# Mutations in a minibinder directed at a head-tail adaptor protein

The binder covers an arginine-rich surface of the head-tail adaptor protein from the Rhizobium/Agrobacterium group, formed by several loops, a short helical segment and strands that present a leucine and a tryptophan. All structures here are predicted, and every binding outcome is computed from them rather than measured.

Target sequence: MVFDPGELRVRLELERPVSVADGQGGEVVSFVSLGGLWGRIEPVAAVSVETGGLRQSTVTHEIVVRQRSDLVSGMRFVKEGRRFLVRAVHDPDEGGRYLVCRCLEEGR

Starting binder, 73 residues: PNLPGVEVRPLDGGDYQLIMPRARAQELDERIAKRPDVAPVNFYVDPSVPRPDYVPSDKLTEKEARAALALLQ

Folding the sequences together gives this model.
């Protein structure tokens, strides 16, 4: 697939997780914004995995952005209040210019 | 082109990075939103770095860098 950066026209926010002590010996995860960016977002056919007899969706969307070194699984995209947890990141053509993020929309 | 505070940094392989004040990057974002014919350019804000006034762009081809600079003029 040939990627055209002119197709990356959706405005997104990227967030990274941080762990914050809860005061009881455990931790909660919250998110810190790394700012806005341009991307492409497309729904994909839901991929479900059965674990312990439960069916769980693993990926609902693909989000494509330009290459950046700080984008890894566990981060989250936000679009107009919709949150997309990054499950996997790869360079689709190994060209060092784009990242494809396989994401799960939270609260679905 | 006379773009005060905007740096064009060459990278390996004939690519470029733009470095500019945050306000100029925000201006470019707004102009890109109005120009669907121009490839979008991102700028990175790193909250852990003590240089909040200047932000670097994506790695850009020469054509992308020239188009972005022209949009700011």
């Amino acid at each position: 697939m040939v990627f055209d950066p002119g197709e990356l026209r959706v405005r997104l926010e990227l967030e990274r997780p941080v762990s914050v002590a809860d005061g009881q010996g455990g931790e909660v995860v919250s998110f810190v914004s790394l700012g806005g960016l341009w991307g492409r977002i497309e729904p994909v056919a839901a991929v479900s995995v059965e674990t312990g007899g439960l069916r769980q969706s693993t990926v609902t969307h693909e989000i494509v952005v330009r290459q950046r070194s700080d984008l890894v699984s566990g981060m989250r995209f936000v679009k107009e209040g919709r949150r997309f947890l990054v499950r996997a990141v790869h360079d689709p053509d190994e060209g060092g210019r784009y990242l494809v993020c396989r994401c799960l929309e939270e609260g679905r | 082109p006379n773009l005060p505070g905007v740096e064009v940094r060459p990278l390996d392989g004939g690519d470029y990075q733009l470095i500019m004040p945050r306000a100029r990057a925000q201006e470019l974002d707004e102009r890109i939103a109005k120009r669907p014919d121009v490839a979008p350019v991102n700028f990175y804000v790193d909250p852990s770095v003590p240089r909040p006034d200047y932000v670097p762009s994506d790695k850009l081809t020469e054509k992308e860098a020239r188009a972005a600079l022209a949009l700011l003029q």

In the starting model, binder residues D15 and D29 form salt bridges with target R97 and R11, respectively, while binder D58 and E64 both pair with target R66. Binder I32, A33, P40 and N42 lie against target W38. Each step mutates the binder and is compared with the parent sequence, meaning the best design so far.

Step 1. N to Y at position 42, with V to Y at position 45, appears strongly detrimental to predicted binding. In the parent, N42 rests on target L37 and W38 and hydrogen bonds to the W38 backbone, while V45 grazes target L34. The variant has no reliable bound model. Crowding by tyrosine is plausible, but neither mutation is isolated.

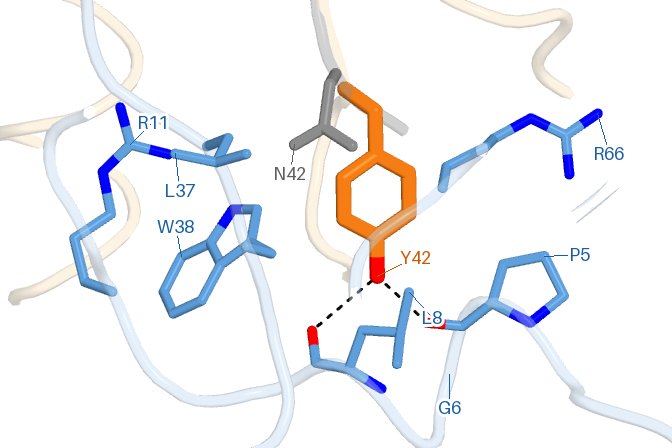
N to Y at position 42, with the old side chain gray, the new one orange and target residues, including L37 and W38, blue. The close-ups each come from a single predicted structure, whose polar contacts are dashed; only those that persist from model to model count as bonds in the text.

Step 2. The binder with Y to H at position 44 and D to L at position 58 is predicted to underperform the parent sequence. Y44 contacts target R68 and the Q67 backbone, and D58 pairs with target R66. The variant's placement is uncertain, although leucine may be a poor match for these polar surroundings.

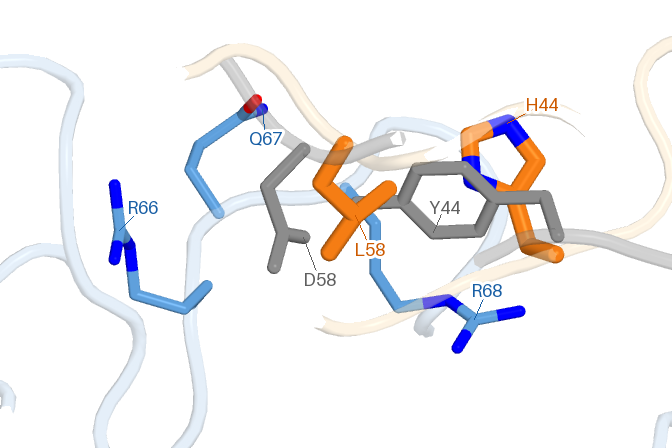
Y to H at position 44 and D to L at position 58, beside target R66, Q67 and R68.

Step 3. Compared with the parent sequence, the binder carrying A to T at position 33 shows essentially no change in predicted affinity. Alanine sits against target W38, whereas threonine only brushes W38 and R9. The looser contact seems tolerated in this background, and the starting design remains the parent.

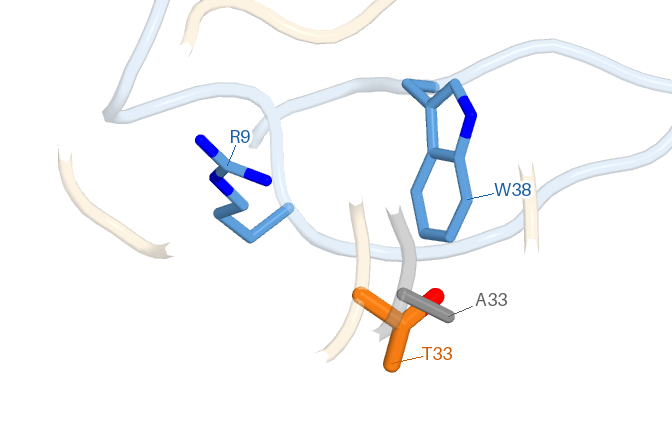
A to T at position 33, near target R9 and W38.

Step 4. Consider R to Q at position 35 with D to Q at position 58, which together improve predicted binding. Position 35 stays at the fringe of target R9, and Q58 still lies against target R66, without the salt bridge. The backbone hydrogen bond to R66 passes from binder P40 to K59, binder D29 settles against target R11, and binder P47 leaves target L34. Removing a positive charge near R9 may contribute. Both mutations are carried forward.

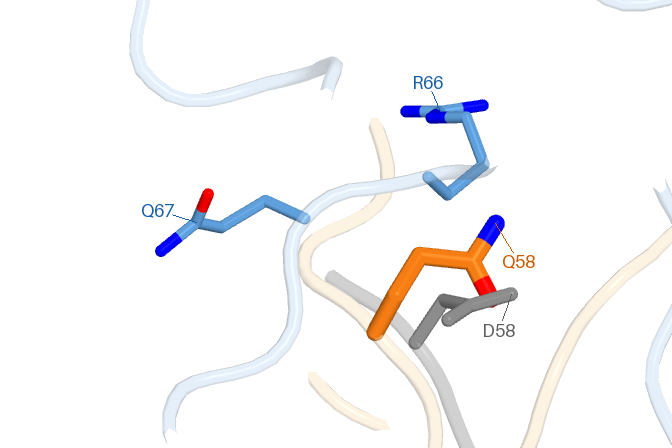
D to Q at position 58, with target R66 and Q67.

Step 5. Q to D at position 58, with K to Q at position 59, appears detrimental to modelled binding. The salt bridge to target R66 returns, position 59 keeps its backbone hydrogen bond, and binder Q35 gains one to target R9. However, binder D29 loses its packing against target R11. The restored ion pair is apparently insufficient to make this combination favorable.

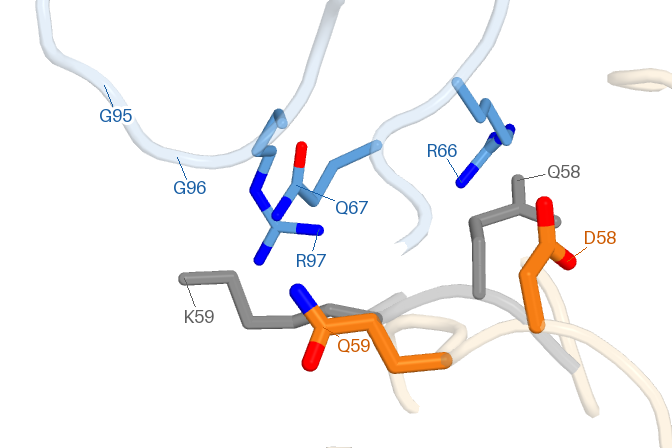
Q to D at position 58 and K to Q at position 59, near target R66 and R97.

Step 6. The binder with D to E at position 29, Q to S at position 58 and K to R at position 59 falls far below the parent sequence in predicted binding. The parent's D29 pairs with target R11 and hydrogen bonds to target W38, while Q58 and K59 contact target R66. A longer acid might misalign the first two interactions, but no dependable model confirms this.

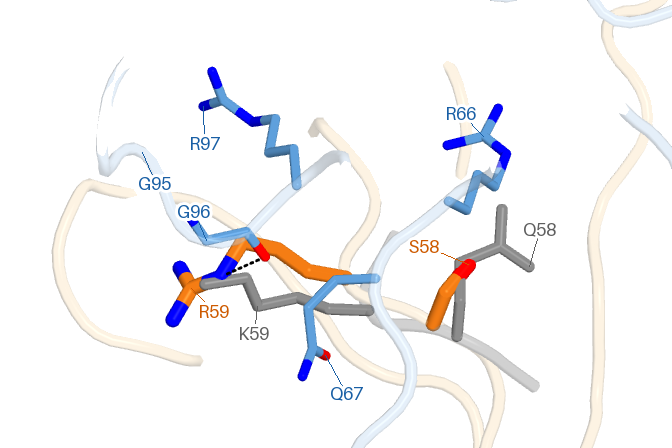
Q to S at position 58 and K to R at position 59, near target R66, Q67 and R97.

Step 7. Relative to the parent sequence, the binder carrying only Q to S at position 58 shows a gain in predicted affinity. Serine stays against target R66 and adds a hydrogen bond to the target Q67 backbone, suggesting that a short polar side chain fits well. The backbone bond to R66 returns from binder K59 to P40. S58 is retained, and its success implicates the other mutations, or the combination, in step 6.

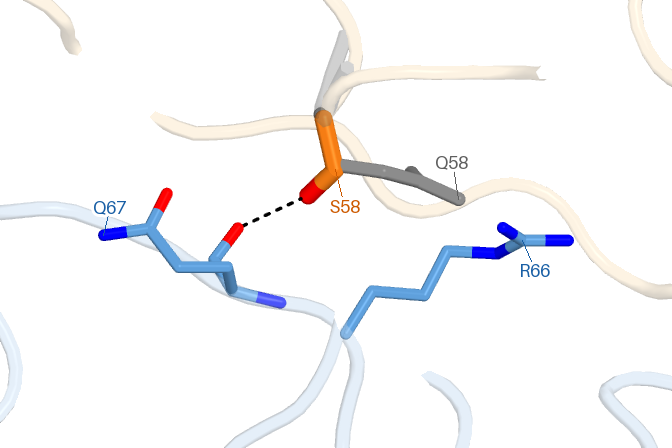
Q to S at position 58, beside target R66 and Q67.

Step 8. Consider P to A at position 36, A to G at position 39 and E to T at position 64, which together greatly worsen predicted binding. In the parent, P36 skims target R9, A39 rests on target P5 and E64 pairs with target R66. The variant cannot be placed confidently, perhaps because it loses an acid and makes the loop more flexible.

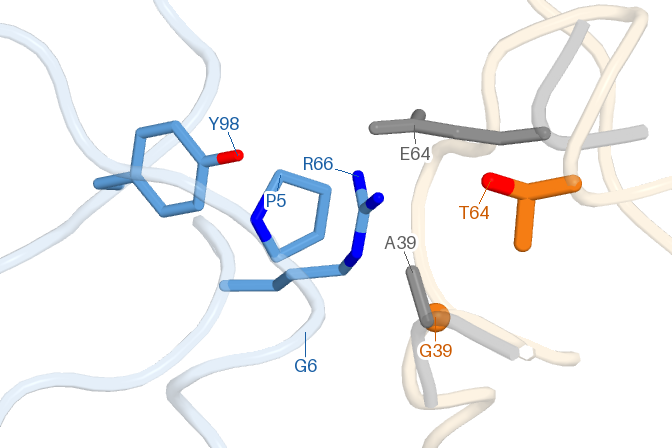
A to G at position 39 and E to T at position 64, with target P5, G6, R66 and Y98.

Step 9. P to V at position 40, with K to D at position 59, appears highly detrimental to computed binding. P40 lies against target R9 and W38 and bonds through its backbone to target R66, while K59 lightly touches R66 and the target's G95 to R97 loop. No convincing complex emerges. Either the lost proline ring or the charge reversal could be responsible.

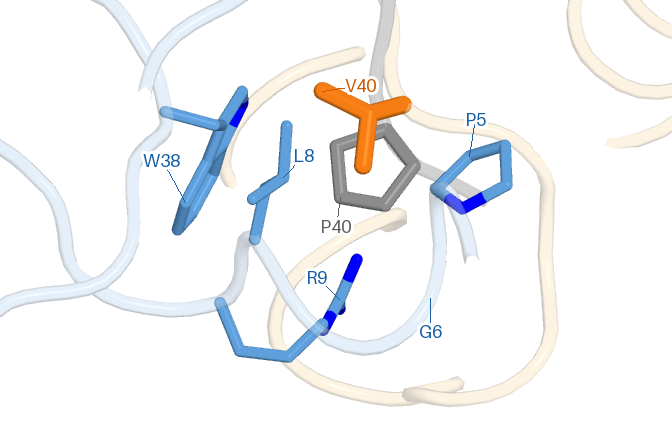
P to V at position 40, near target G6, R9 and W38.

Step 10. The binder with K to D at position 59 and E to M at position 64 is predicted to underperform the parent sequence by a wide margin. Its binding mode is unresolved, but methionine cannot reproduce the salt bridge from E64 to target R66. D59 also appears in step 9, so it remains a possible cause.

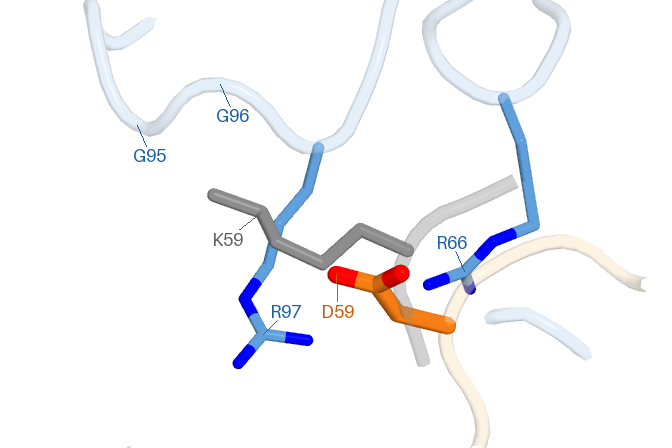
K to D at position 59, beside target R66, G95, G96 and R97.

Step 11. Against the parent sequence, the binder carrying A to D at position 39 and Y to R at position 44 gains predicted affinity. D39 keeps the contact with target P5 and adds packing and a backbone hydrogen bond at target G6. R44 lies along target R68, as tyrosine does, and forms a salt bridge with target D70. Binder K59 also engages target G95 and R97. These additions seem to outweigh placing D39 near target D4 and R44 near R68, both like-charge pairs. Both mutations are kept.

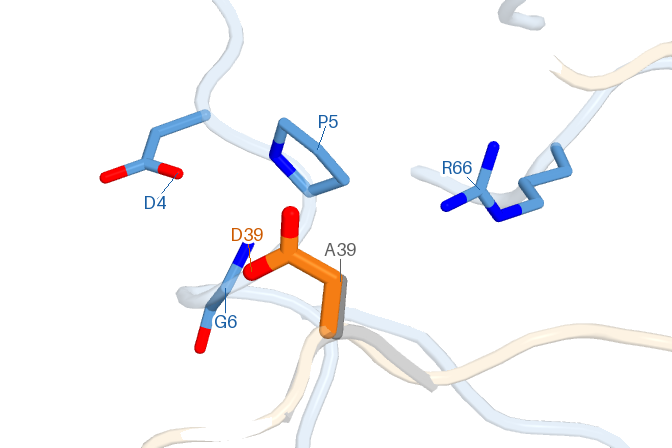
A to D at position 39, with target D4, P5 and G6.

Step 12. Consider Q to H at position 17 with A to T at position 33, which together worsen modelled binding. Neither residue at position 17 contacts the target consistently. Threonine again loosens the contact with target W38, and binder K59 loses its hold on target G95 and R97. Either loss could matter.

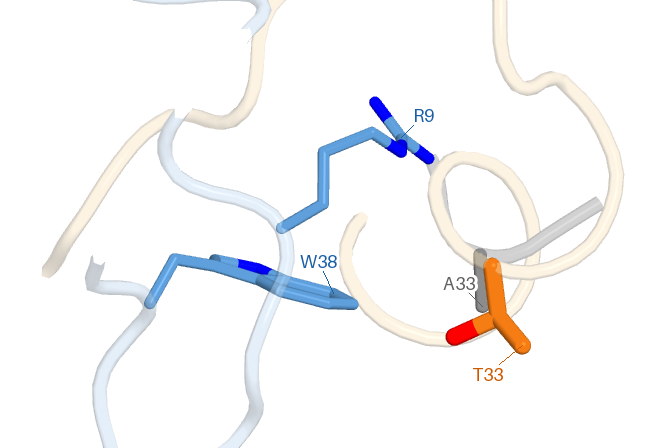
A to T at position 33, beside target R9 and W38.

Step 13. A to T at position 33, with N to S at position 42, appears severely detrimental to predicted binding. Both parent residues rest on target W38, and the variant yields no trustworthy complex. Weakening both contacts with the same tryptophan may be more than the interface tolerates.

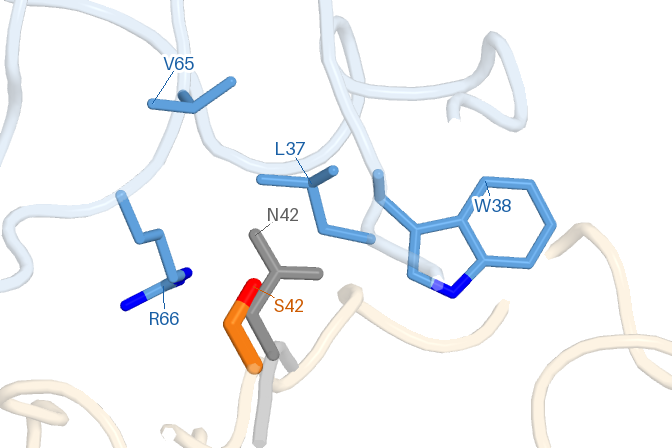
N to S at position 42, near target L37 and W38.

Step 14. The binder with N to S at position 42 alone is expected to bind less well than the parent sequence. Serine preserves the contact with target L37 and the hydrogen bond to the target W38 backbone, but neither it nor binder A33 now packs against W38. A new contact between binder P40 and target G6 apparently does not compensate here.

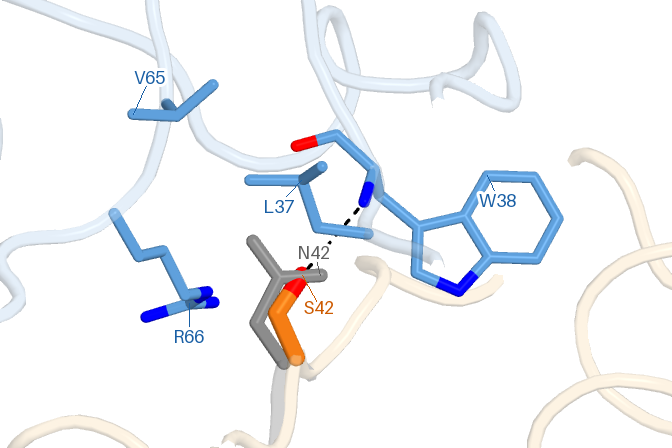
N to S at position 42, with target L37, W38, V65 and R66.

Step 15. Compared with the parent sequence, the binder carrying only A to T at position 33 shows a loss of predicted affinity. Packing against target W38 gives way to a glancing contact, possibly because the branched side chain fits less closely. The same change is neutral in step 3, so its cost seems to depend on the surrounding sequence.

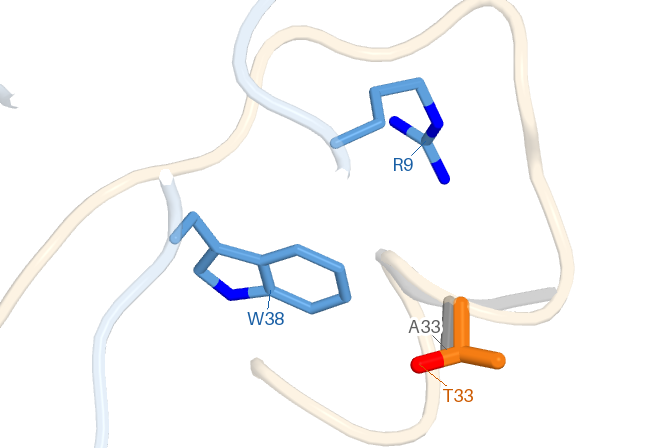
A to T at position 33, with target R9 and W38.

Step 16. Consider Q to H at position 17, N to S at position 42 and P to I at position 56, which together improve predicted binding. The contact changes of step 14 recur, and the close approach of like charges between binder R44 and target R68 disappears. Positions 17 and 56, both in strands, make no persistent target contact before or after. The contacts therefore explain little, and an indirect effect on binder shape is possible. All three mutations are carried forward.

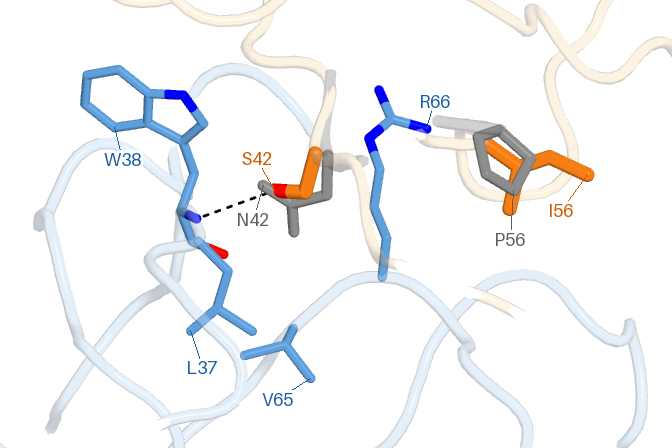
N to S at position 42 and P to I at position 56, with target L37, W38 and R66.

Step 17. S to Y at position 58 appears strongly detrimental to predicted binding. Serine fits against target R66 and bonds to the target Q67 backbone, whereas the variant has no well-defined bound position. The aromatic ring is probably too large and carries its hydroxyl too far out to make that bond.

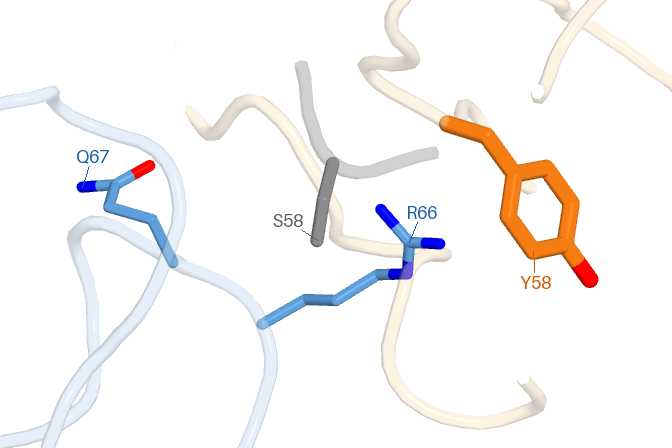
S to Y at position 58, laid onto the parent's pose beside target R66 and Q67.

The best design overall comes from step 16. Its interface is modelled confidently, and its predicted binding is far better than that of the starting binder.

Final binder: PNLPGVEVRPLDGGDYHLIMPRARAQELDERIAKQPDVDPVSFRVDPSVPRPDYVISSKLTEKEARAALALLQ

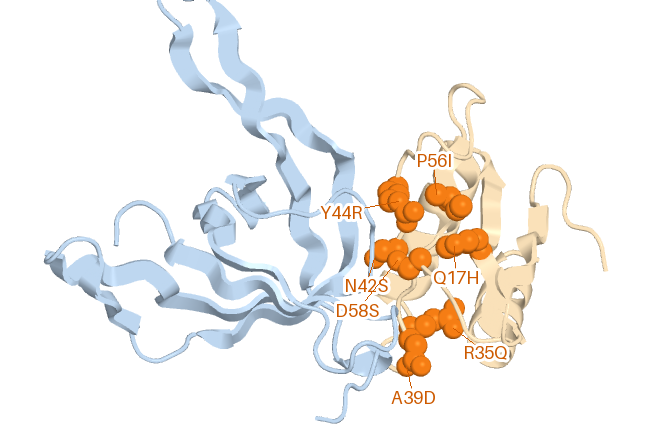
The whole final complex, with the target pale blue, the binder pale orange and side chains that differ from the start as orange spheres.

The predictions favor a binder that meets the target's arginines with well-placed acids: D15 for R97, D29 for R11 and E64 for R66, although none is tested alone. More acid is not always better. At binder position 58, serine fares best, reaching the target Q67 backbone. Binder I32 and P40 cover target W38, and backbone hydrogen bonds link binder I32 and V38 to target R9 and binder P40 to target R66.

In the binder's loops, the predictions favor D39 and R44 as a pair, beside target G6 and R68, and lysine at position 59, beside target G95 to R97. Position 42 suits a small polar side chain that bonds to the target W38 backbone, with serine favored only alongside H17 and I56. The predictions argue against tyrosine at position 58 and against replacing alanine with threonine at position 33, especially together with S42. Tyrosine at position 42 and replacements of D29, P40, K59 or E64 also look unfavorable, though that evidence comes only from combined mutations.